Refining a minibinder against a TrmH family RNA methyltransferase

A tyrosine on a surface loop, offering both a broad ring and a hydroxyl, marked the site on this bacterial TrmH family RNA methyltransferase. Nearby lay a second tyrosine, an arginine, an isoleucine and a glutamate.

Target sequence: MKSWPEKHPERIAIVDNIRSLHNVGAIFRTADGAGFGGVILCGITAQPPRAEIRKSALGAEEFVPWKYVQKTQDAIASLRRDGYQIIALECTEHSQPLDGFHPVDKIALVIGNEYYGISNEILDICDEIRHLPMRGEKISLNVSVAFGIAAYELAKHYDQKESPQRNEI

Starting binder: MSKELIKELRELVEELKKNNGDYSDVFEAMEDLLESANINTVEDLDEFIEELIDAGFSREEMRVLGKIFEKGYRILIEMEESQ

Modelled complex:
């Protein structure tokens, strides 16, 4: 089992009860690409190694640190103690659009089951609930697609903190 | 096996209904649907859930039912991995 990093990465994905191994692999690939430094796999979520995870992850599960935690609540509590802001990616009556959200230095992004999303018990212990606006007939996106959009949007805020612009020369 | 799984899921539905009065009609519908359900594999549970979505259960209703589905998946996955 790959060990969890000693340094606290700025961005962690909490994978809350995702059913599809294809989606798990896509999440690893996206986490690698968007600069998430850790993935916590919770509950029914499958763990590497699995052939179906590797097929979509293309090996990213070997680069992105990950661990398994049986209860998502415990993963959230642990990260909160370590200073992470907990953000649920879910559309509810009370959620706000992700657009315009300004993250703090350390965040954990919770992504939920393909069919039923993130439970109200989990949402109740998150600091923020953010959604991607839906403008058509469908009420949600595939979870790995939603994660990709959110992860890259969030990455913009961390790129500005780490990489001075060319006008510094 | 289906009977034992269904019994456990129905017990959880009763517990959740007591604690979620605003959604009692959703839980009552689930009680009725579980009465005739035949769920023996993870794929059977996938199909059961997909039929609920096709029948028009909202995202909110599916979220409220989420712990029931999670328990079902957990039991079925553990059984398949122990074989």
């Amino acid at each position: 089992m790959k060990s969890w990093p000693e340094k606290h990465p700025e961005r962690i994905a909490i994978v809350d009860n995702i059913r599809s191994l294809h989606n798990v692999g896509a999440i690893f690939r996206t986490a690698d690409g968007a600069g998430f430094g850790g993935v916590i796999l919770c509950g029914i979520t499958a763990q590497p190694p699995r052939a179906e995870i590797r097929k979509s992850a293309l090996g990213a599960e070997e680069f992105v640190p990950w661990k398994y935690v049986q209860k998502t609540q415990d993963a959230i509590a642990s990260l909160r103690r370590d200073g992470y802001q907990i953000i649920a990616l879910e559309c509810t009556e009370h959620s706000q659009p992700l657009d315009g959200f300004h993250p703090v230095d350390k965040i954990a992004l919770v992504i939920g089951n393909e069919y039923y999303g993130i439970s109200n018990e989990i949402l109740d212990i998150c600091d923020e609930i953010r959604h991607l606006p839906m403008r058509g007939e469908k009420i949600s996106l595939n979870v790995s697609v939603a994660f990709g959009i959110a992860a890259y949007e969030l990455a913009k805020h961390y790129d500005q903190k780490e990489s001075p612009q060319r006008n510094e020369i | 096996m289906s009977k034992e799984l269904i019994k456990e899921l129905r017990e959880l539905v009763e517990e959740l209904k007591k604690n979620n009065g605003d959604y009692s009609d959703v839980f009552e519908a689930m009680e009725d649907l579980l009465e005739s359900a035949n769920i023996n594999t993870v794929e059977d549970l996938d199909e059961f859930i997909e039929e609920l979505i096709d029948a028009g259960f909202s995202r909110e209703e599916m979220r409220v039912l989420g712990k029931i589905f999670e328990k079902g998946y957990r039991i079925l996955i553990e059984m398949e991995e122990s074989q």

The binder, 83 residues long, met the site with its third and fourth helices and served as the first working design. However plausible, all structures and binding effects here were computed, not measured.

The first candidate was I68V/E70L. Binder I68 had no steady target contact, while E70 rested against target N17. Predicted binding was about the same, and neither edit was kept. V68 made no lasting contact either; L70 reached target I44 as well as N17, a natural hydrophobic pairing that brought no net gain here.

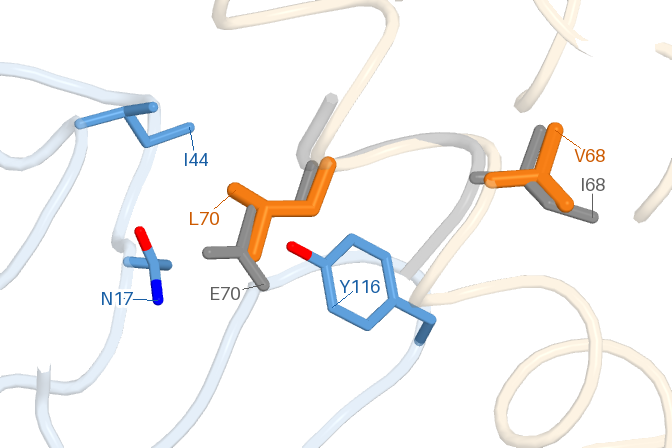
I68V/E70L near target N17, I44 and Y116, with old side chains gray, new ones orange and target residues blue. The close-ups each come from a single predicted structure, whose polar contacts are dashed; only those that persist from model to model count as bonds in the text.

E51K/E70L paired the same leucine with a charge reversal at binder E51, which had no steady target partner. The pair was predicted to bind far more weakly, and no reliable pose emerged. Since L70 had just been tolerated, suspicion fell on K51, though the contacts offered no explanation.

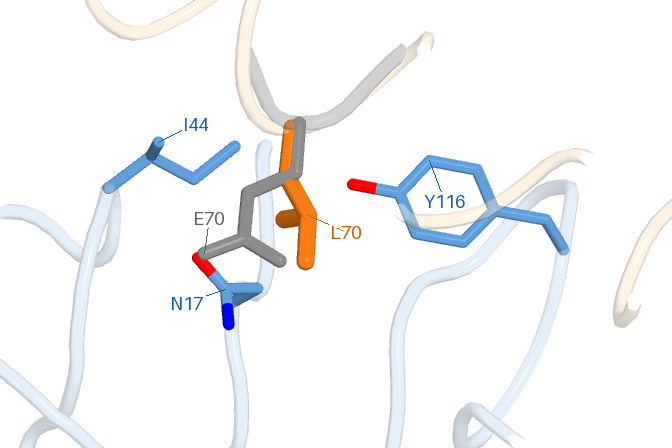
E70L laid onto the earlier pose, beside target N17, I44 and Y116.

In D54E/L65F/E70L, the leucine came with changes at two binder residues that lacked steady target contacts. This candidate came out behind in the prediction. L70 again met N17 and I44, while E54 and F65 stayed off the target, leaving the loss unexplained.

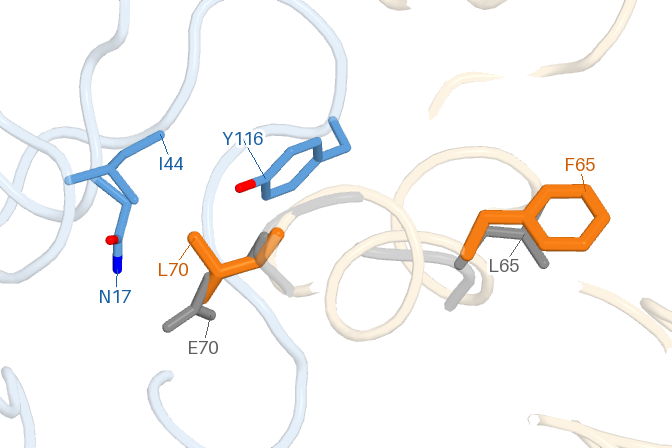
E70L and L65F, with target N17, I44 and Y116.

E43I/F69N replaced binder E43, which grazed target R19, and F69, which leaned on target Y116. The edits were predicted to diminish binding sharply, and the binder could not be placed with confidence. Losing an aromatic partner for Y116, an acid near R19, or both could have been responsible.

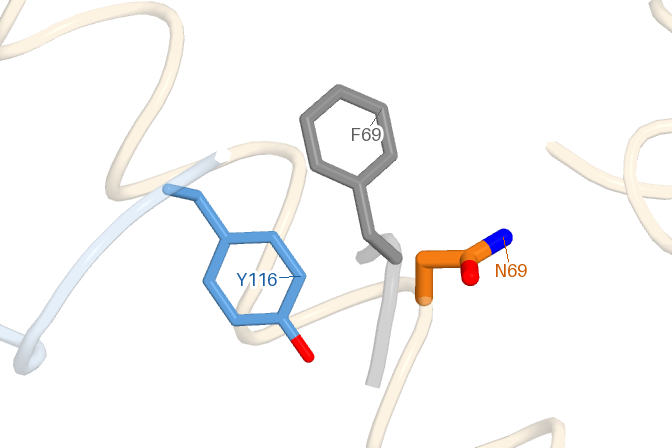
F69N laid onto the earlier pose, beside target Y116.

Next came I53A/E70Y, altering binder I53, which lay against target Y115, and the contact with N17. It was predicted to bind worse. Y70 reached N17 and I44, but A53 only brushed Y115, so lost cover on that ring may have contributed.

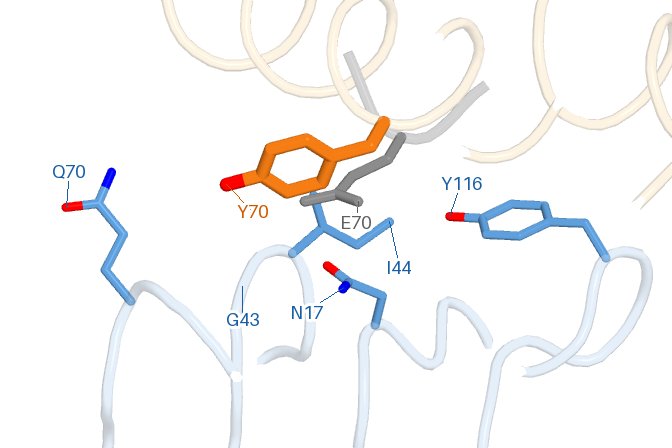
E70Y among target N17, G43, I44, Q70 and Y116.

M62Y/E70Q changed binder M62, a partner of target Y116, along with E70 beside N17. The candidate fell far behind in the prediction. Although Q70 hydrogen-bonded to N17, Y62 merely skimmed Y115 and Y116. A rigid ring perhaps fitted less well than flexible methionine.

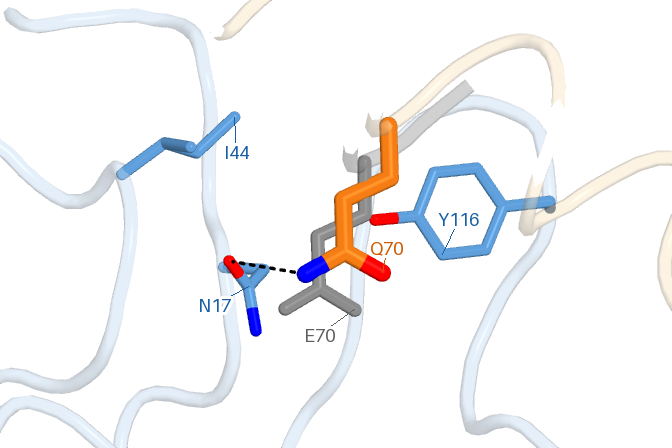
E70Q with target N17, I44 and Y116.

E43N/I49F/R74H altered binder I49, which sat against target Y115, plus E43 and R74, which lightly touched R19 and I44 respectively. Binding was predicted to be weaker. Yet F49 reached both target tyrosines, H74 settled against target G43 and I44, and N43 still grazed R19. Wider contact did not ensure improvement; the lost acid or the extra bulk might have offset it.

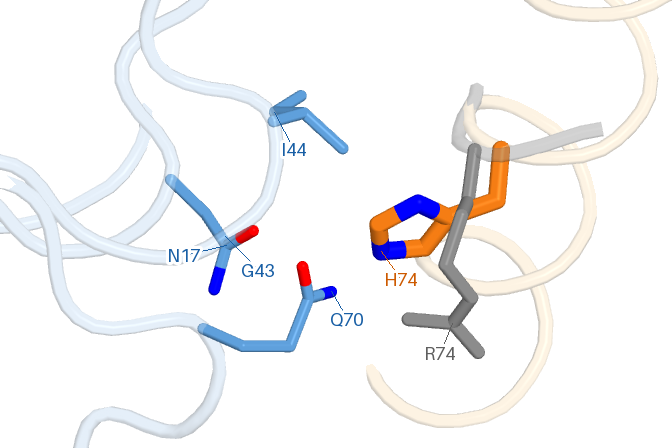
R74H near target N17, G43, I44 and Q70.

Y73H/I77L changed the binder residues covering target I44, of which Y73 also touched R19. This pair was predicted to bind worse. Both replacements kept the same partners, and E70 gained a hydrogen bond to N17, so the cause was unclear, though a smaller ring or different branching may have fitted less snugly.

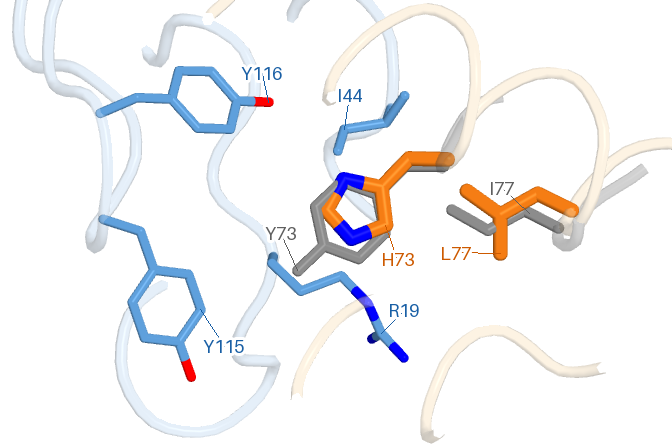
Y73H and I77L with target R19, I44, Y115 and Y116.

E50D/R63L edited two polar contacts. Binder E50 hydrogen-bonded to target Y115, while R63 formed a salt bridge with E90, hydrogen-bonded to the C91 backbone and lay along I118, S119 and N120. The prediction put the candidate far behind, without a dependable pose. Leucine cannot reproduce arginine's polar bonds, and the shorter aspartate may have fallen short of Y115.

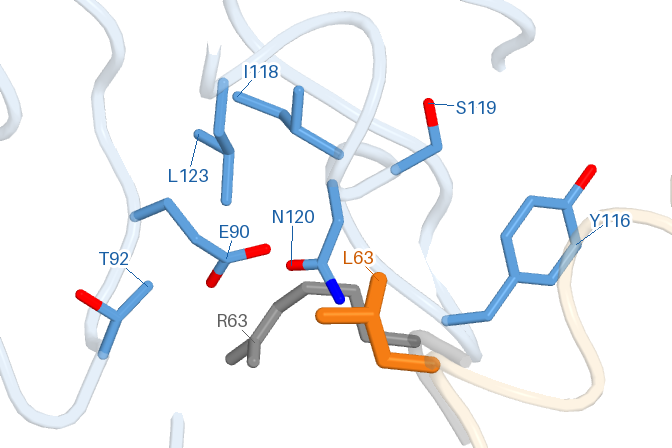
R63L laid onto the earlier pose, among target E90, T92, Y116, I118, S119, N120 and L123.

K67P/R74K replaced binder K67, salt-bridged to target E121, and R74, at the edge of I44. Predicted binding hardly changed, so the starting sequence remained the working design. P67 had no steady contact, and K74 grazed target I44 and Q70. The E121 bridge therefore appeared dispensable.

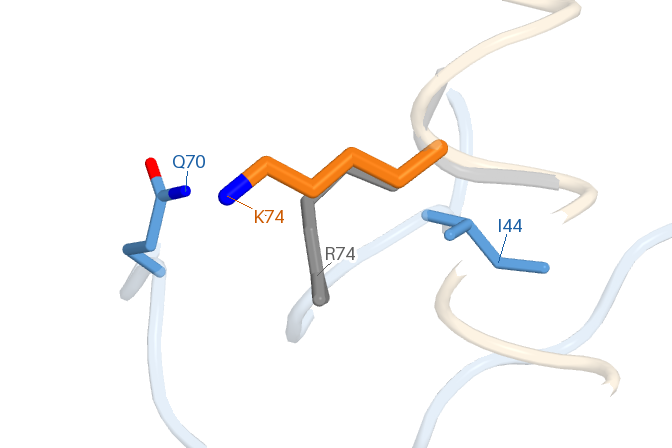
R74K beside target I44 and Q70.

N19E/V42P/K67P combined that proline with edits at binder N19, a loop residue without steady target contact, and V42, which touched target R19. It was predicted to bind more tightly and became the working design. E19 stayed off the target, P42 and P67 only brushed R19 and S119 respectively, and binder D46 gained close contact with R19. The prolines may have adjusted how the helices sat, but no single edit could be credited.

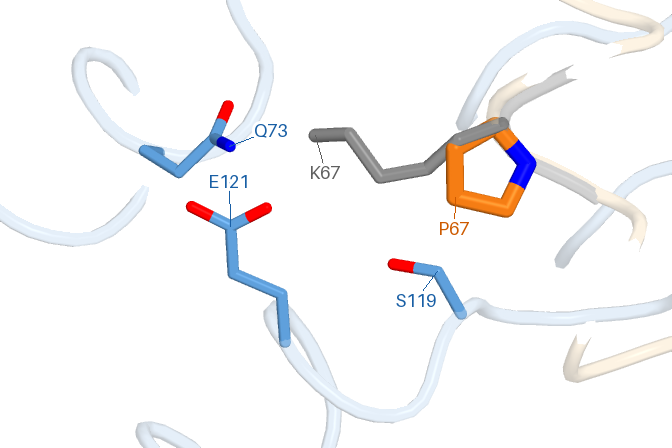
K67P near target Q73, S119 and E121.

D25E/I49A lengthened binder D25, which had no steady target partner, and trimmed I49 beside target Y115. The pair was predicted to boost binding, and both edits were carried forward. A49 still touched Y115, whereas E25 made no lasting contact. Together with the earlier phenylalanine candidate, this suggested that a small residue let the ring sit closer, although neither change was tested alone.

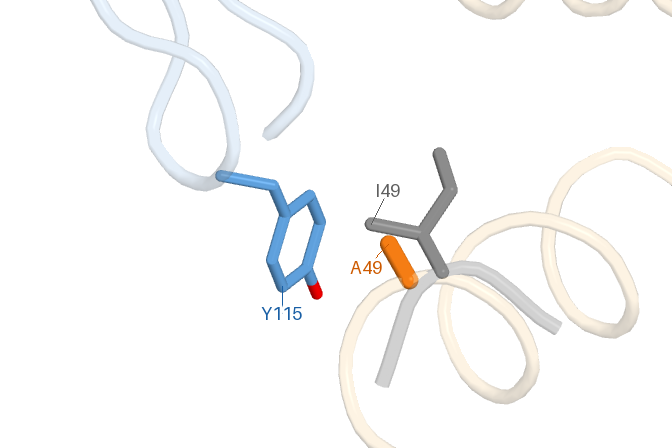
I49A beside target Y115.

V26A/E43D/L65F shortened binder E43, by now salt-bridged to target R19, and changed two residues without steady target contacts. It came out about level in the prediction and was set aside. D43 preserved the bridge, suggesting that either acid could serve. A26 and F65 stayed off the target, and binder I53 lost its contact with Y115.

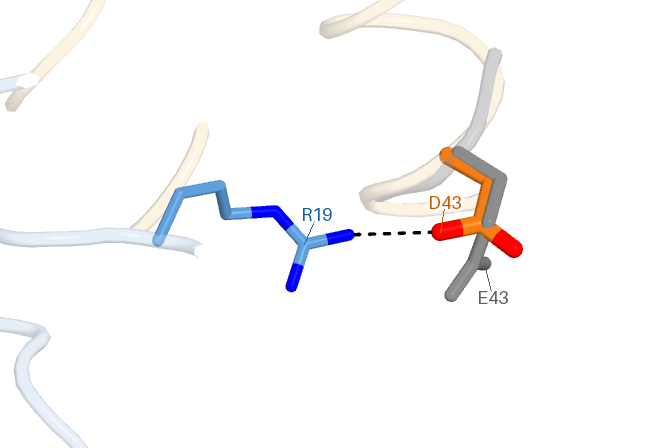
E43D beside target R19.

P67A/Y73K replaced binder P67, then without a steady contact, and Y73, which lay against target R19 and I44. The candidate was predicted to bind much more weakly, with no trustworthy pose. Lysine would remove the ring and put a positive charge near R19, a plausible cause, though losing the proline may also have mattered.

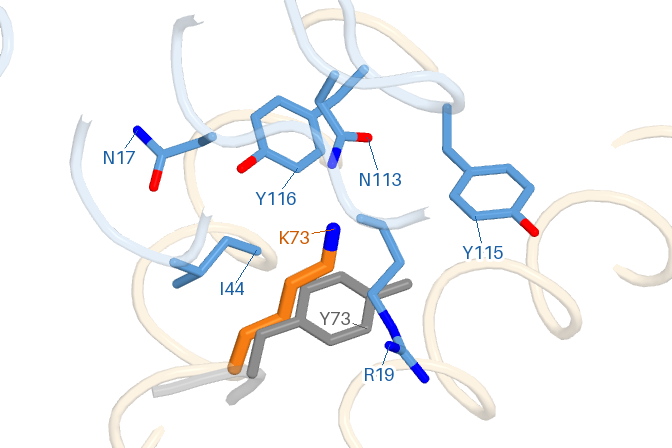
Y73K laid onto the earlier pose, among target N17, R19, I44, N113, Y115 and Y116.

E50L/M62K/R74K changed the binder's hydrogen-bond partner for target Y115, its methionine against Y116 and its light contact with I44. Together they were predicted to diminish binding greatly. L50 touched Y115 without the hydrogen bond, K62 only skimmed both tyrosines, and R63 lost a hydrogen bond to N120. K74, again grazing I44 and Q70, had been tolerated before, making the other edits likelier causes.

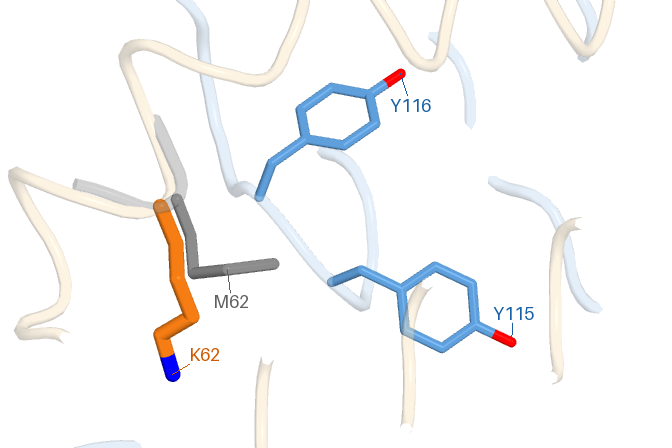
M62K with target Y115 and Y116.

R63I/I77A replaced binder R63, bonded to target E90, C91 and N120, and I77, which covered I44. This candidate was predicted to bind far worse. I63 touched E90 and S119 but made no polar bonds, and A77 lost I44. Both losses probably counted, and the result echoed the earlier hydrophobic replacement of R63.

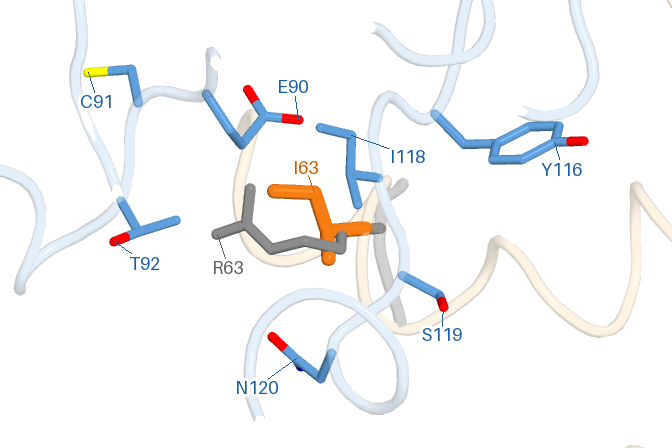
R63I among target E90, C91, T92, Y116, I118, S119 and N120.

E43D/E70L revisited the binder's acid bridging to target R19 and its glutamate against N17. The pair came out ahead in the prediction and was kept. D43 held the salt bridge, while L70 touched both N17 and I44. Added hydrophobic cover plausibly helped, but neither edit had brought a gain in earlier combinations, so the benefit seemed to depend on the surrounding sequence.

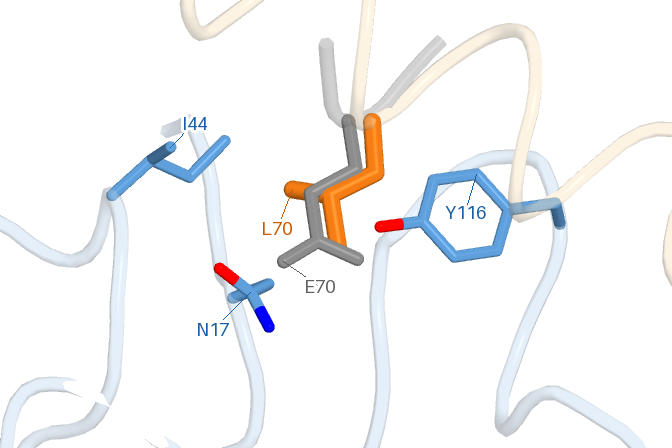
E70L with target N17, I44 and Y116.

The best design thus carried N19E/D25E/V42P/E43D/I49A/K67P/E70L. It was predicted to bind far more tightly than the start, with a confidently modelled interface.

Final binder: MSKELIKELRELVEELKKENGDYSEVFEAMEDLLESANINTPDDLDEFAEELIDAGFSREEMRVLGPIFLKGYRILIEMEESQ

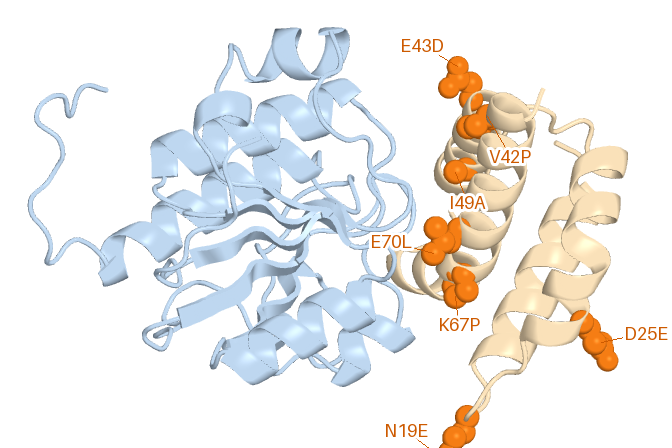
The final complex, with the target pale blue, the binder pale orange and side chains that differ from the start as orange spheres.

Overall, the predictions favored acids at binder positions 43 and 46 for target R19. Around target Y115, they favored a hydrogen-bonding glutamate at 50, a small alanine at 49 and isoleucine at 53. Target Y116 was served by the binder's hydrophobic M62 and F69, and target I44 by L70, Y73 and I77. Binder R63 supplied hydrogen bonds to the target's C91 backbone and N120, while binder R59 bridged to E90 in the final model.

The predictions disfavored combinations that made binder position 63 hydrophobic, put lysine at 51, 62 or 73, replaced E50, M62 or F69, or shrank I53 or I77. Because edits came in groups, these preferences remained inferences, but they pointed toward close hydrophobic cover for the target's tyrosines and I44, flanked by well-matched polar partners.